# Substitutions in a minibinder against a Xylanimonas AraC family regulator

The target is an AraC family transcriptional regulator from Xylanimonas, possibly just one domain of it.

Target sequence: MSSTIDAQVRAVPAVHVASLTRTAPGYTGEEIGPVVEPMFTEAARLLEVAGVAVAGPPLAQYDPTEPGEAPARGVLVTVAFPVADTTTAVPGLDVQTLPAIDRAAVTVYRGGMDGVGEAWMAFMAWLEAEGHTPTPTAREVYVLPPQTPEDAWTTELVQPLA

Starting binder: SISLEVLKKIFAGSIPELLQMGVGFSEGKELFEEFVEENDLDEDMSESEIADMFLDFVREKLKERR

Nothing here has been tested at the bench: all structures and effects on binding are computed predictions.

## Design 1

The variant with p.Met21Tyr, p.Phe25Val and p.Ala51Tyr is predicted to be strongly affinity-lowering. In the starting binder, our first template, Met21 rests on target Pro71, Phe25 covers target Met121, Met124 and Ala125, and Ala51 grazes target Thr28 and Arg73. The variant has no reliable docking, so its contacts are unknown. Valine may be too small for that hydrophobic patch, or either tyrosine too bulky.

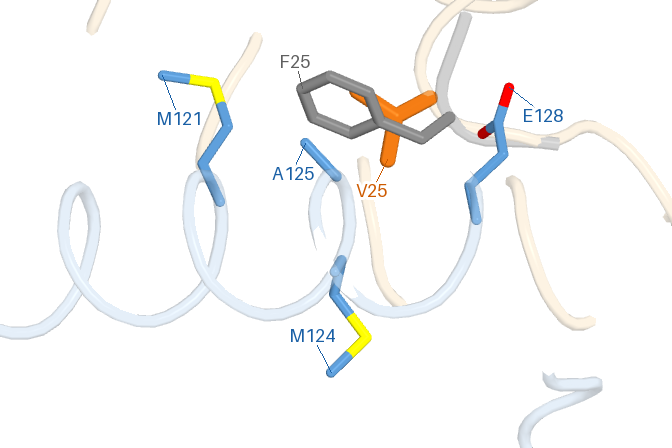
The p.Phe25Val site beside target Met121, Met124, Ala125 and Glu128, with the old side chain gray, the new one orange and target residues blue. In every panel, a dashed line is a polar contact in that particular model; the text goes by what most predictions agree on, which may be fewer bonds.

## Design 2

The sequence containing p.Gln20Trp is predicted to bind more loosely. Binder Gln20, on helix 1, lies against target Pro64, Pro71 and Pro136 and hydrogen-bonds to the backbone of target Glu66. With tryptophan, the binder cannot be placed with confidence. A rigid indole probably fits these loops less well than a slender, flexible amide.

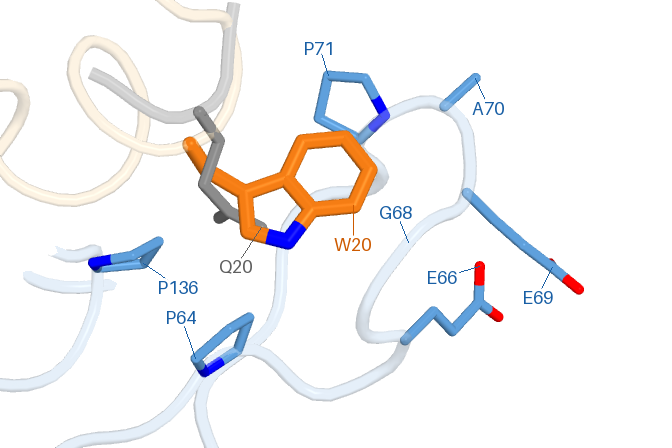
Position 20 with p.Gln20Trp, among target Pro64, Glu66, Pro71 and Pro136.

## Design 3

Together, p.Glu17Trp, p.Leu19Val and p.Ser46Asn are expected to raise affinity, and this becomes the template. Binder position 17 keeps target Tyr27 but trades its salt bridge with target Arg73 for packing on Gly26 and Pro71. Binder Val19 touches target Pro134, Thr135 and Pro136, where leucine met only Pro134. The binder's loop residue 46 goes from marginal contact to nothing persistent.

Binder Gln20 also gains a hydrogen bond to target Gly68, while binder Glu47 and Ser48 lose theirs to target Glu30 and Glu31. Broader helix 1 packing plausibly outweighs the losses, though no substitution is isolated.

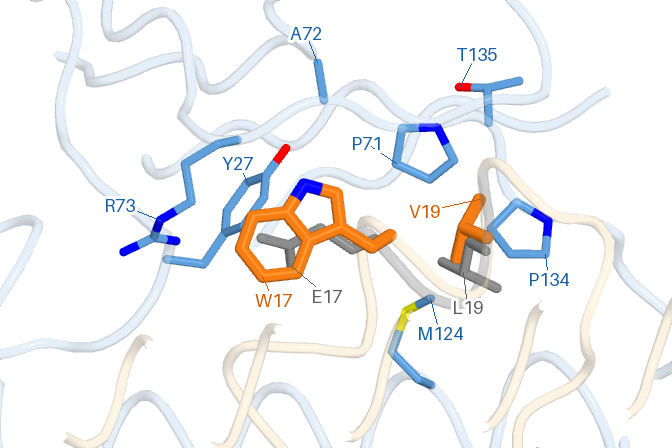
The p.Glu17Trp and p.Leu19Val sites near target Tyr27, Pro71, Arg73, Pro134 and Thr135.

## Design 4

The p.Ala12Ser, p.Trp17Met and p.Phe25Tyr form is predicted to grip the target more tightly, and all three carry forward. Binder Ser12 sits on target Gly117 and Met121 as alanine did, and binder Tyr25 keeps phenylalanine's contacts. Binder Met17 retains target Tyr27 and Pro71 while exchanging Gly26 for Arg73, which binder Asp52 now also leans on. Methionine's flexibility may help, but such similar contacts leave the cause open.

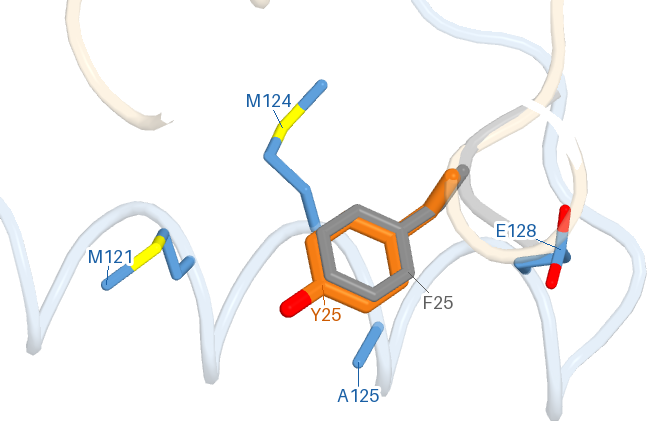
The p.Phe25Tyr site against target Met121, Met124, Ala125 and Glu128.

## Design 5

The variant with p.Glu47Tyr and p.Ser48Tyr is modelled as sharply affinity-lowering. On binder helix 3, Tyr47 removes a like-charge approach to target Glu30 but finds no lasting partner. Binder Tyr48 lies on target Arg73, whereas serine lay on Glu31, and the binder shifts. Adjacent large rings may not fit the original seating.

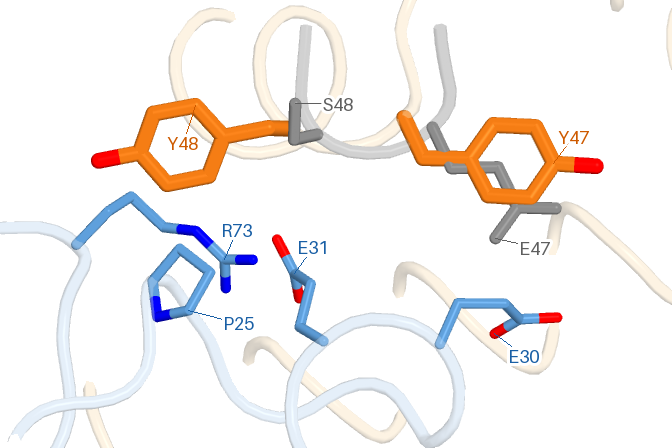
The p.Glu47Tyr and p.Ser48Tyr sites with target Glu30, Glu31 and Arg73.

## Design 6

The sequence containing p.Val19Thr and p.Arg59Gln is predicted to bind less tightly. Binder Thr19 keeps target Pro134 and Thr135 and adds Pro136, but puts a hydroxyl against a largely nonpolar surface. Binder Gln59 only brushes target Pro71, whose backbone accepted a hydrogen bond from arginine. Either change could be the cost.

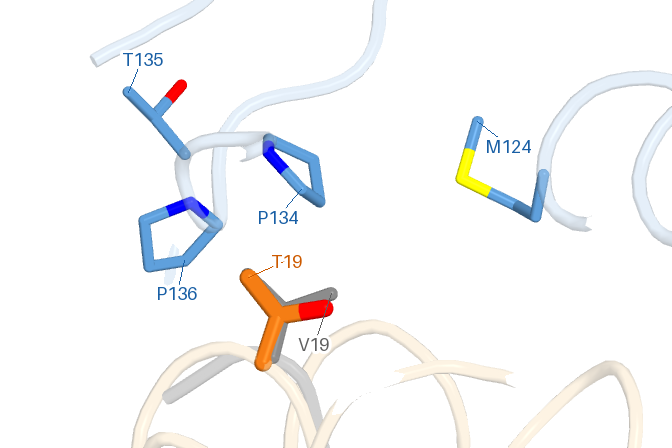
The p.Val19Thr site beside target Pro134, Thr135 and Pro136.

## Design 7

On its own, p.Pro16Tyr is expected to lower affinity greatly. Binder Pro16 rests on target Tyr27. Tyrosine instead reaches target Tyr62, Val75 and Ala138 and hydrogen-bonds to the backbones of Asp63 and Pro136. Meanwhile binder Lys8, Val19 and Tyr25 lose target Met121, Thr135 and Met124, respectively. The large ring seems to win its own contacts by disturbing the wider fit.

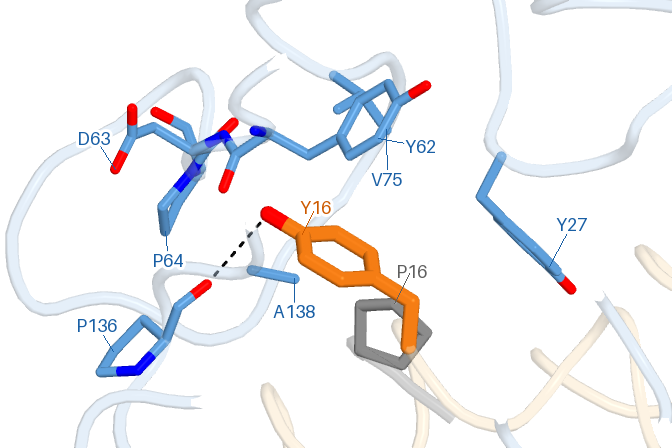
The p.Pro16Tyr site among target Tyr27, Tyr62, Asp63, Val75, Pro136 and Ala138.

## Design 8

The p.Tyr25Asp and p.Asp52Tyr form is predicted to hold the target far less tightly, and no dependable complex emerges. Aspartate replaces the binder ring covering target Met121 and Met124 and would bring negative charge near target Glu128. Binder Tyr52 cannot make aspartate's salt bridge to target Arg73. Both look costly, and this design cannot separate them.

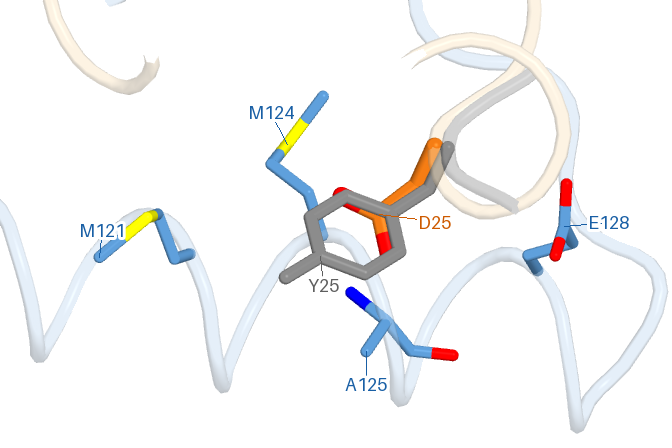
The p.Tyr25Asp variant laid onto the template's pose, by target Met121, Met124, Ala125 and Glu128.

## Design 9

The variant with p.Tyr25Val, p.Asp52Glu and p.Arg59Tyr is computed to be heavily affinity-lowering. Binder Val25 keeps target Met124, Ala125 and the backbone hydrogen bond to Glu128, but falls short of Met121. Binder Glu52 loses the salt bridge to target Arg73 despite keeping its charge, suggesting that length matters too. Binder Tyr59 rests on target Ala70 and gives up the hydrogen bond to Pro71.

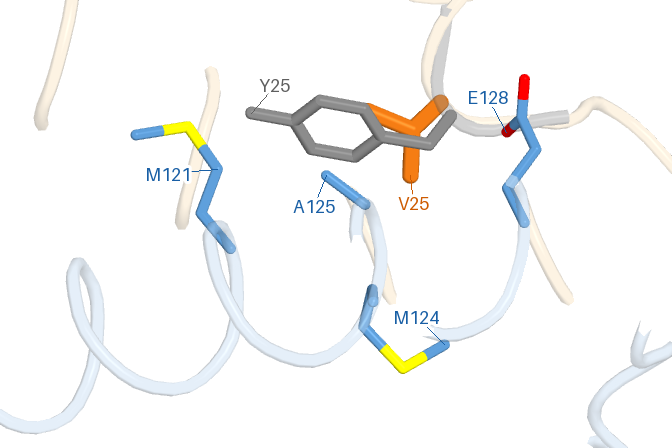
The p.Tyr25Val site facing target Met121, Met124, Ala125 and Glu128.

## Design 10

The sequence containing p.Ile15Val, p.Tyr25Met and p.Ser26His is predicted to bind much more loosely. Binder Val15 keeps target Met124 but loses Met121. On helix 2, binder Met25 still covers both methionines but no longer packs against target Glu128. Binder His26 retains the backbone hydrogen bond to that glutamate and lacks serine's side-chain bond. Modest losses around one target helix may be adding up.

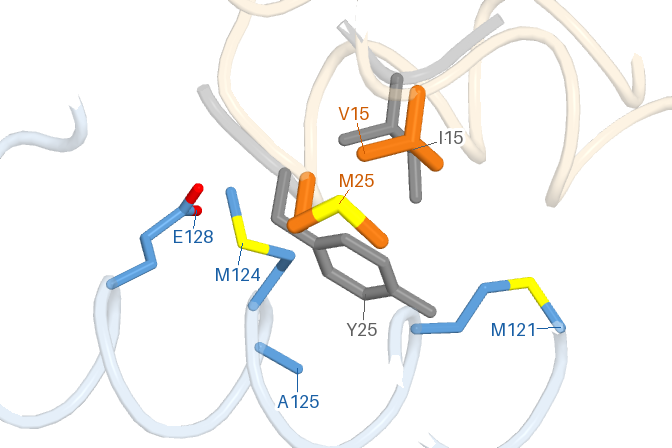
The p.Ile15Val and p.Tyr25Met sites with target Met121, Met124, Ala125 and Glu128.

## Design 11

Combined, p.Ser12Thr, p.Gln20Asn and p.Tyr25Glu are expected to lower affinity severely. Without a trustworthy pose, we can only reason from the old contacts. Binder Thr12 adds a branch close to target Gly117, binder Asn20 may not reach the backbones of target Glu66 and Gly68, and binder Glu25 puts charge on the methionine patch.

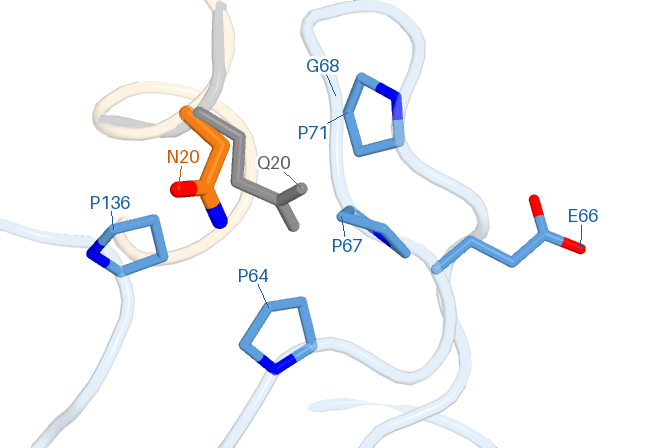
The p.Gln20Asn variant overlaid on the template's pose, near target Pro64, Glu66, Gly68, Pro71 and Pro136.

## Design 12

The p.Lys8His, p.Asp52Thr and p.Leu55Val form is predicted to have a weaker grip. The salt bridges from binder Lys8 to target Glu118 and from binder Asp52 to target Arg73 both become hydrogen bonds. Binder Val55 also loses leucine's packing on Arg73. Binder Ser48 regains its hydrogen bond to target Glu31, apparently too little to compensate.

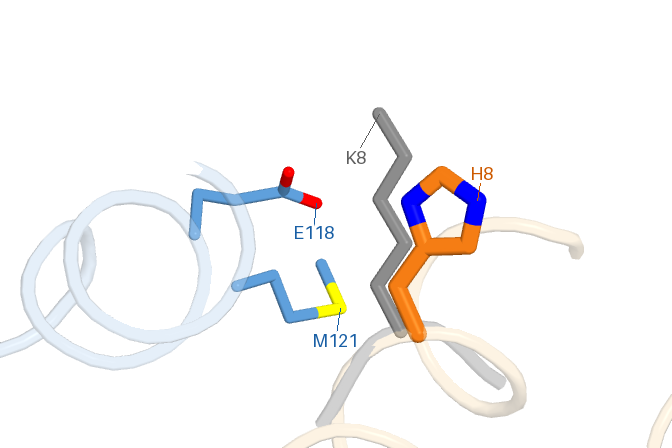
The p.Lys8His site next to target Glu118 and Met121.

## Design 13

The variant with p.Ser12Gln, p.Gln20Leu and p.Ser48Tyr is predicted to be strongly affinity-lowering, and its placement is uncertain. Binder Leu20 cannot make glutamine's side-chain hydrogen bonds to the target loop. The other substitutions enlarge small binder residues that sit against target Gly117 and Glu31, so crowding is equally plausible.

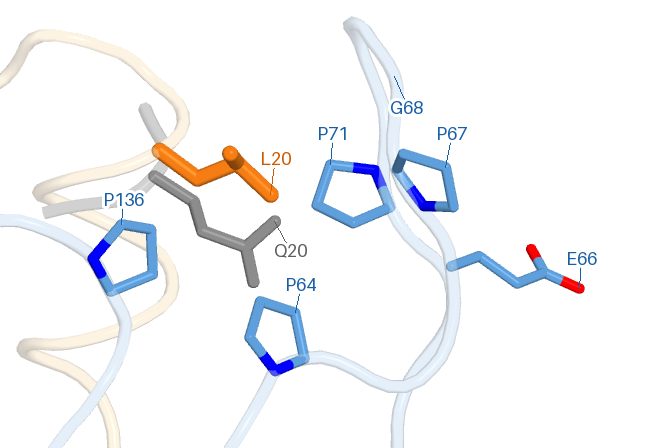
The p.Gln20Leu site amid target Pro64, Glu66, Gly68, Pro71 and Pro136.

## Design 14

The sequence containing p.Phe11Met and p.Ile15Val is expected to bind more loosely. Binder Met11 still touches target Met121, as phenylalanine did, but binder Val15 and Lys8 both lose it. Thinner hydrophobic cover over that methionine is a likely explanation, though either substitution could be responsible.

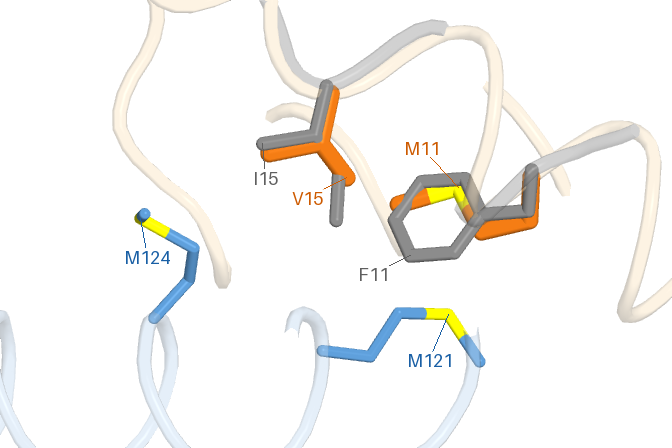
The p.Phe11Met and p.Ile15Val sites against target Met121 and Met124.

## Design 15

In the binder, p.Gly13Ala is expected to raise affinity, and it joins the template. Glycine hardly reaches target Tyr27 and Thr28, while alanine packs against both. The gain belongs to this substitution alone: the methyl probably fills a small gap and may also steady helix 1, since alanine favors helices more than glycine does.

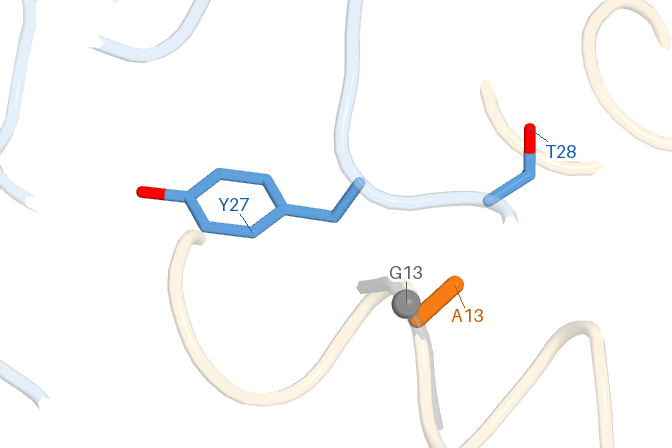
The p.Gly13Ala site beside target Tyr27 and Thr28.

## Design 16

The p.Tyr25Asn, p.Ser26Ile and p.Ser48Thr form is predicted to grip far less tightly, with no convincing docked arrangement. Binder Asn25 is short and polar for the target's methionine patch, and binder Ile26 has no hydroxyl to offer target Glu128. Binder Thr48, by target Glu31, looks the mildest change, but its share is unknown.

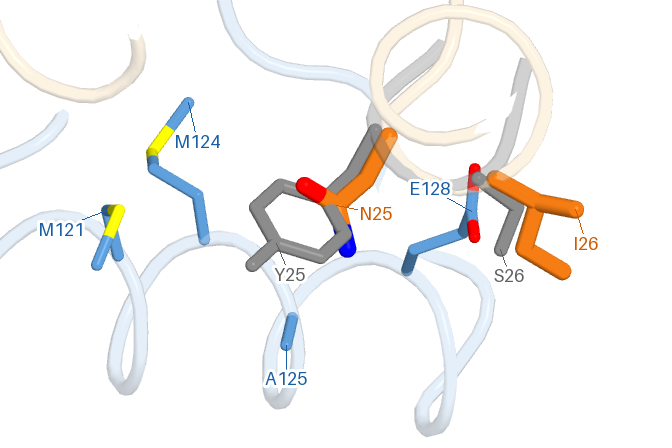
The p.Tyr25Asn and p.Ser26Ile variant placed on the template's pose, with target Met121, Met124, Ala125 and Glu128.

## Design 17

The variant with p.Ser14Gln and p.Arg59Glu is predicted to be affinity-enhancing, and both are kept. Binder Gln14 just grazes target Tyr27 and Thr28, where serine had no steady partner. Binder Glu59 exchanges arginine's hydrogen bond to target Pro71 for a salt bridge with Arg73.

Binder Gln20 gains a hydrogen bond to target Tyr27, while binder Met17 and Gln20 leave target Pro71 and binder Ala13 leaves target Thr28. The new charge pairing is a plausible driver, but it is not tested alone.

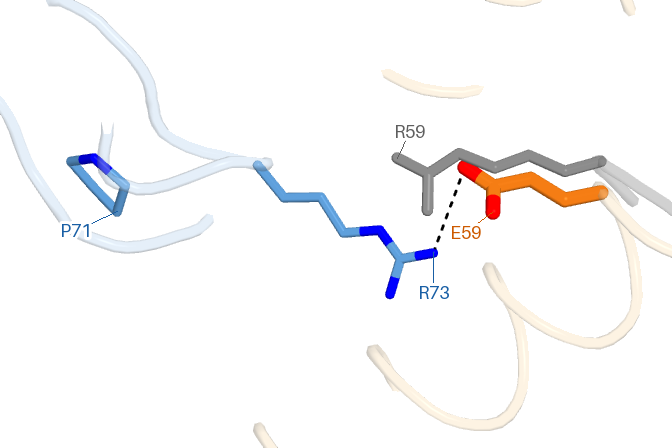
The p.Arg59Glu site with target Pro71 and Arg73.

## What the predictions favor

Design 17 is the best overall, with a confidently modelled interface and predicted binding far better than the starting binder's.

Final binder: SISLEVLKKIFSAQIPMLVQMGVGYSEGKELFEEFVEENDLDEDMNESEIADMFLDFVEEKLKERR

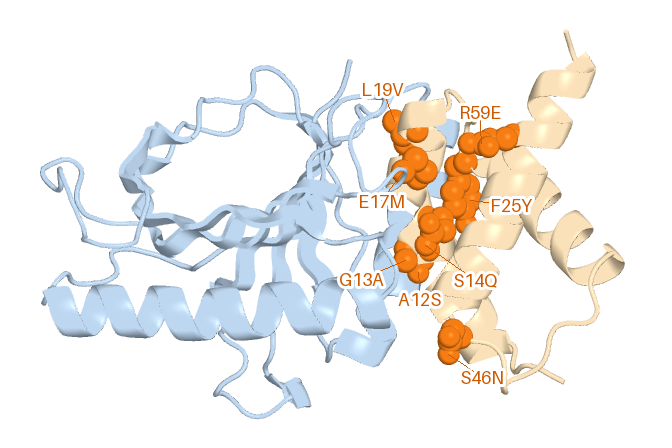
The final complex, with the target pale blue, the binder pale orange and side chains that differ from the start as orange spheres.

The predictions favor substantial hydrophobic cover over target Met121 and Met124, from binder Phe11, Ile15 and an aromatic residue at 25. Every design with a nonaromatic residue at 25 fares far worse, although always alongside other substitutions. At the edges of this patch, binder Lys8 pairs with target Glu118 and binder Ser26 hydrogen-bonds to target Glu128.

Close-fitting sites appear to suit compact binder residues: Ser12 against target Gly117, Ala13 and Pro16 by target Tyr27, Val19 along target Pro134 to Pro136, and Ser48 by target Glu31. Binder Gln20 supplies a slim hydrogen-bonding side chain between the target's loops. Target Arg73 is best met by acidic binder residues at 52, 56 and 59, with Met17 and Leu55 packing against it.

The clearest things to avoid are large rings at binder positions 16 and 20. The combined substitutions also argue against tyrosine at 48, shrinking Ile15, and giving up the salt bridges at 8 and 52.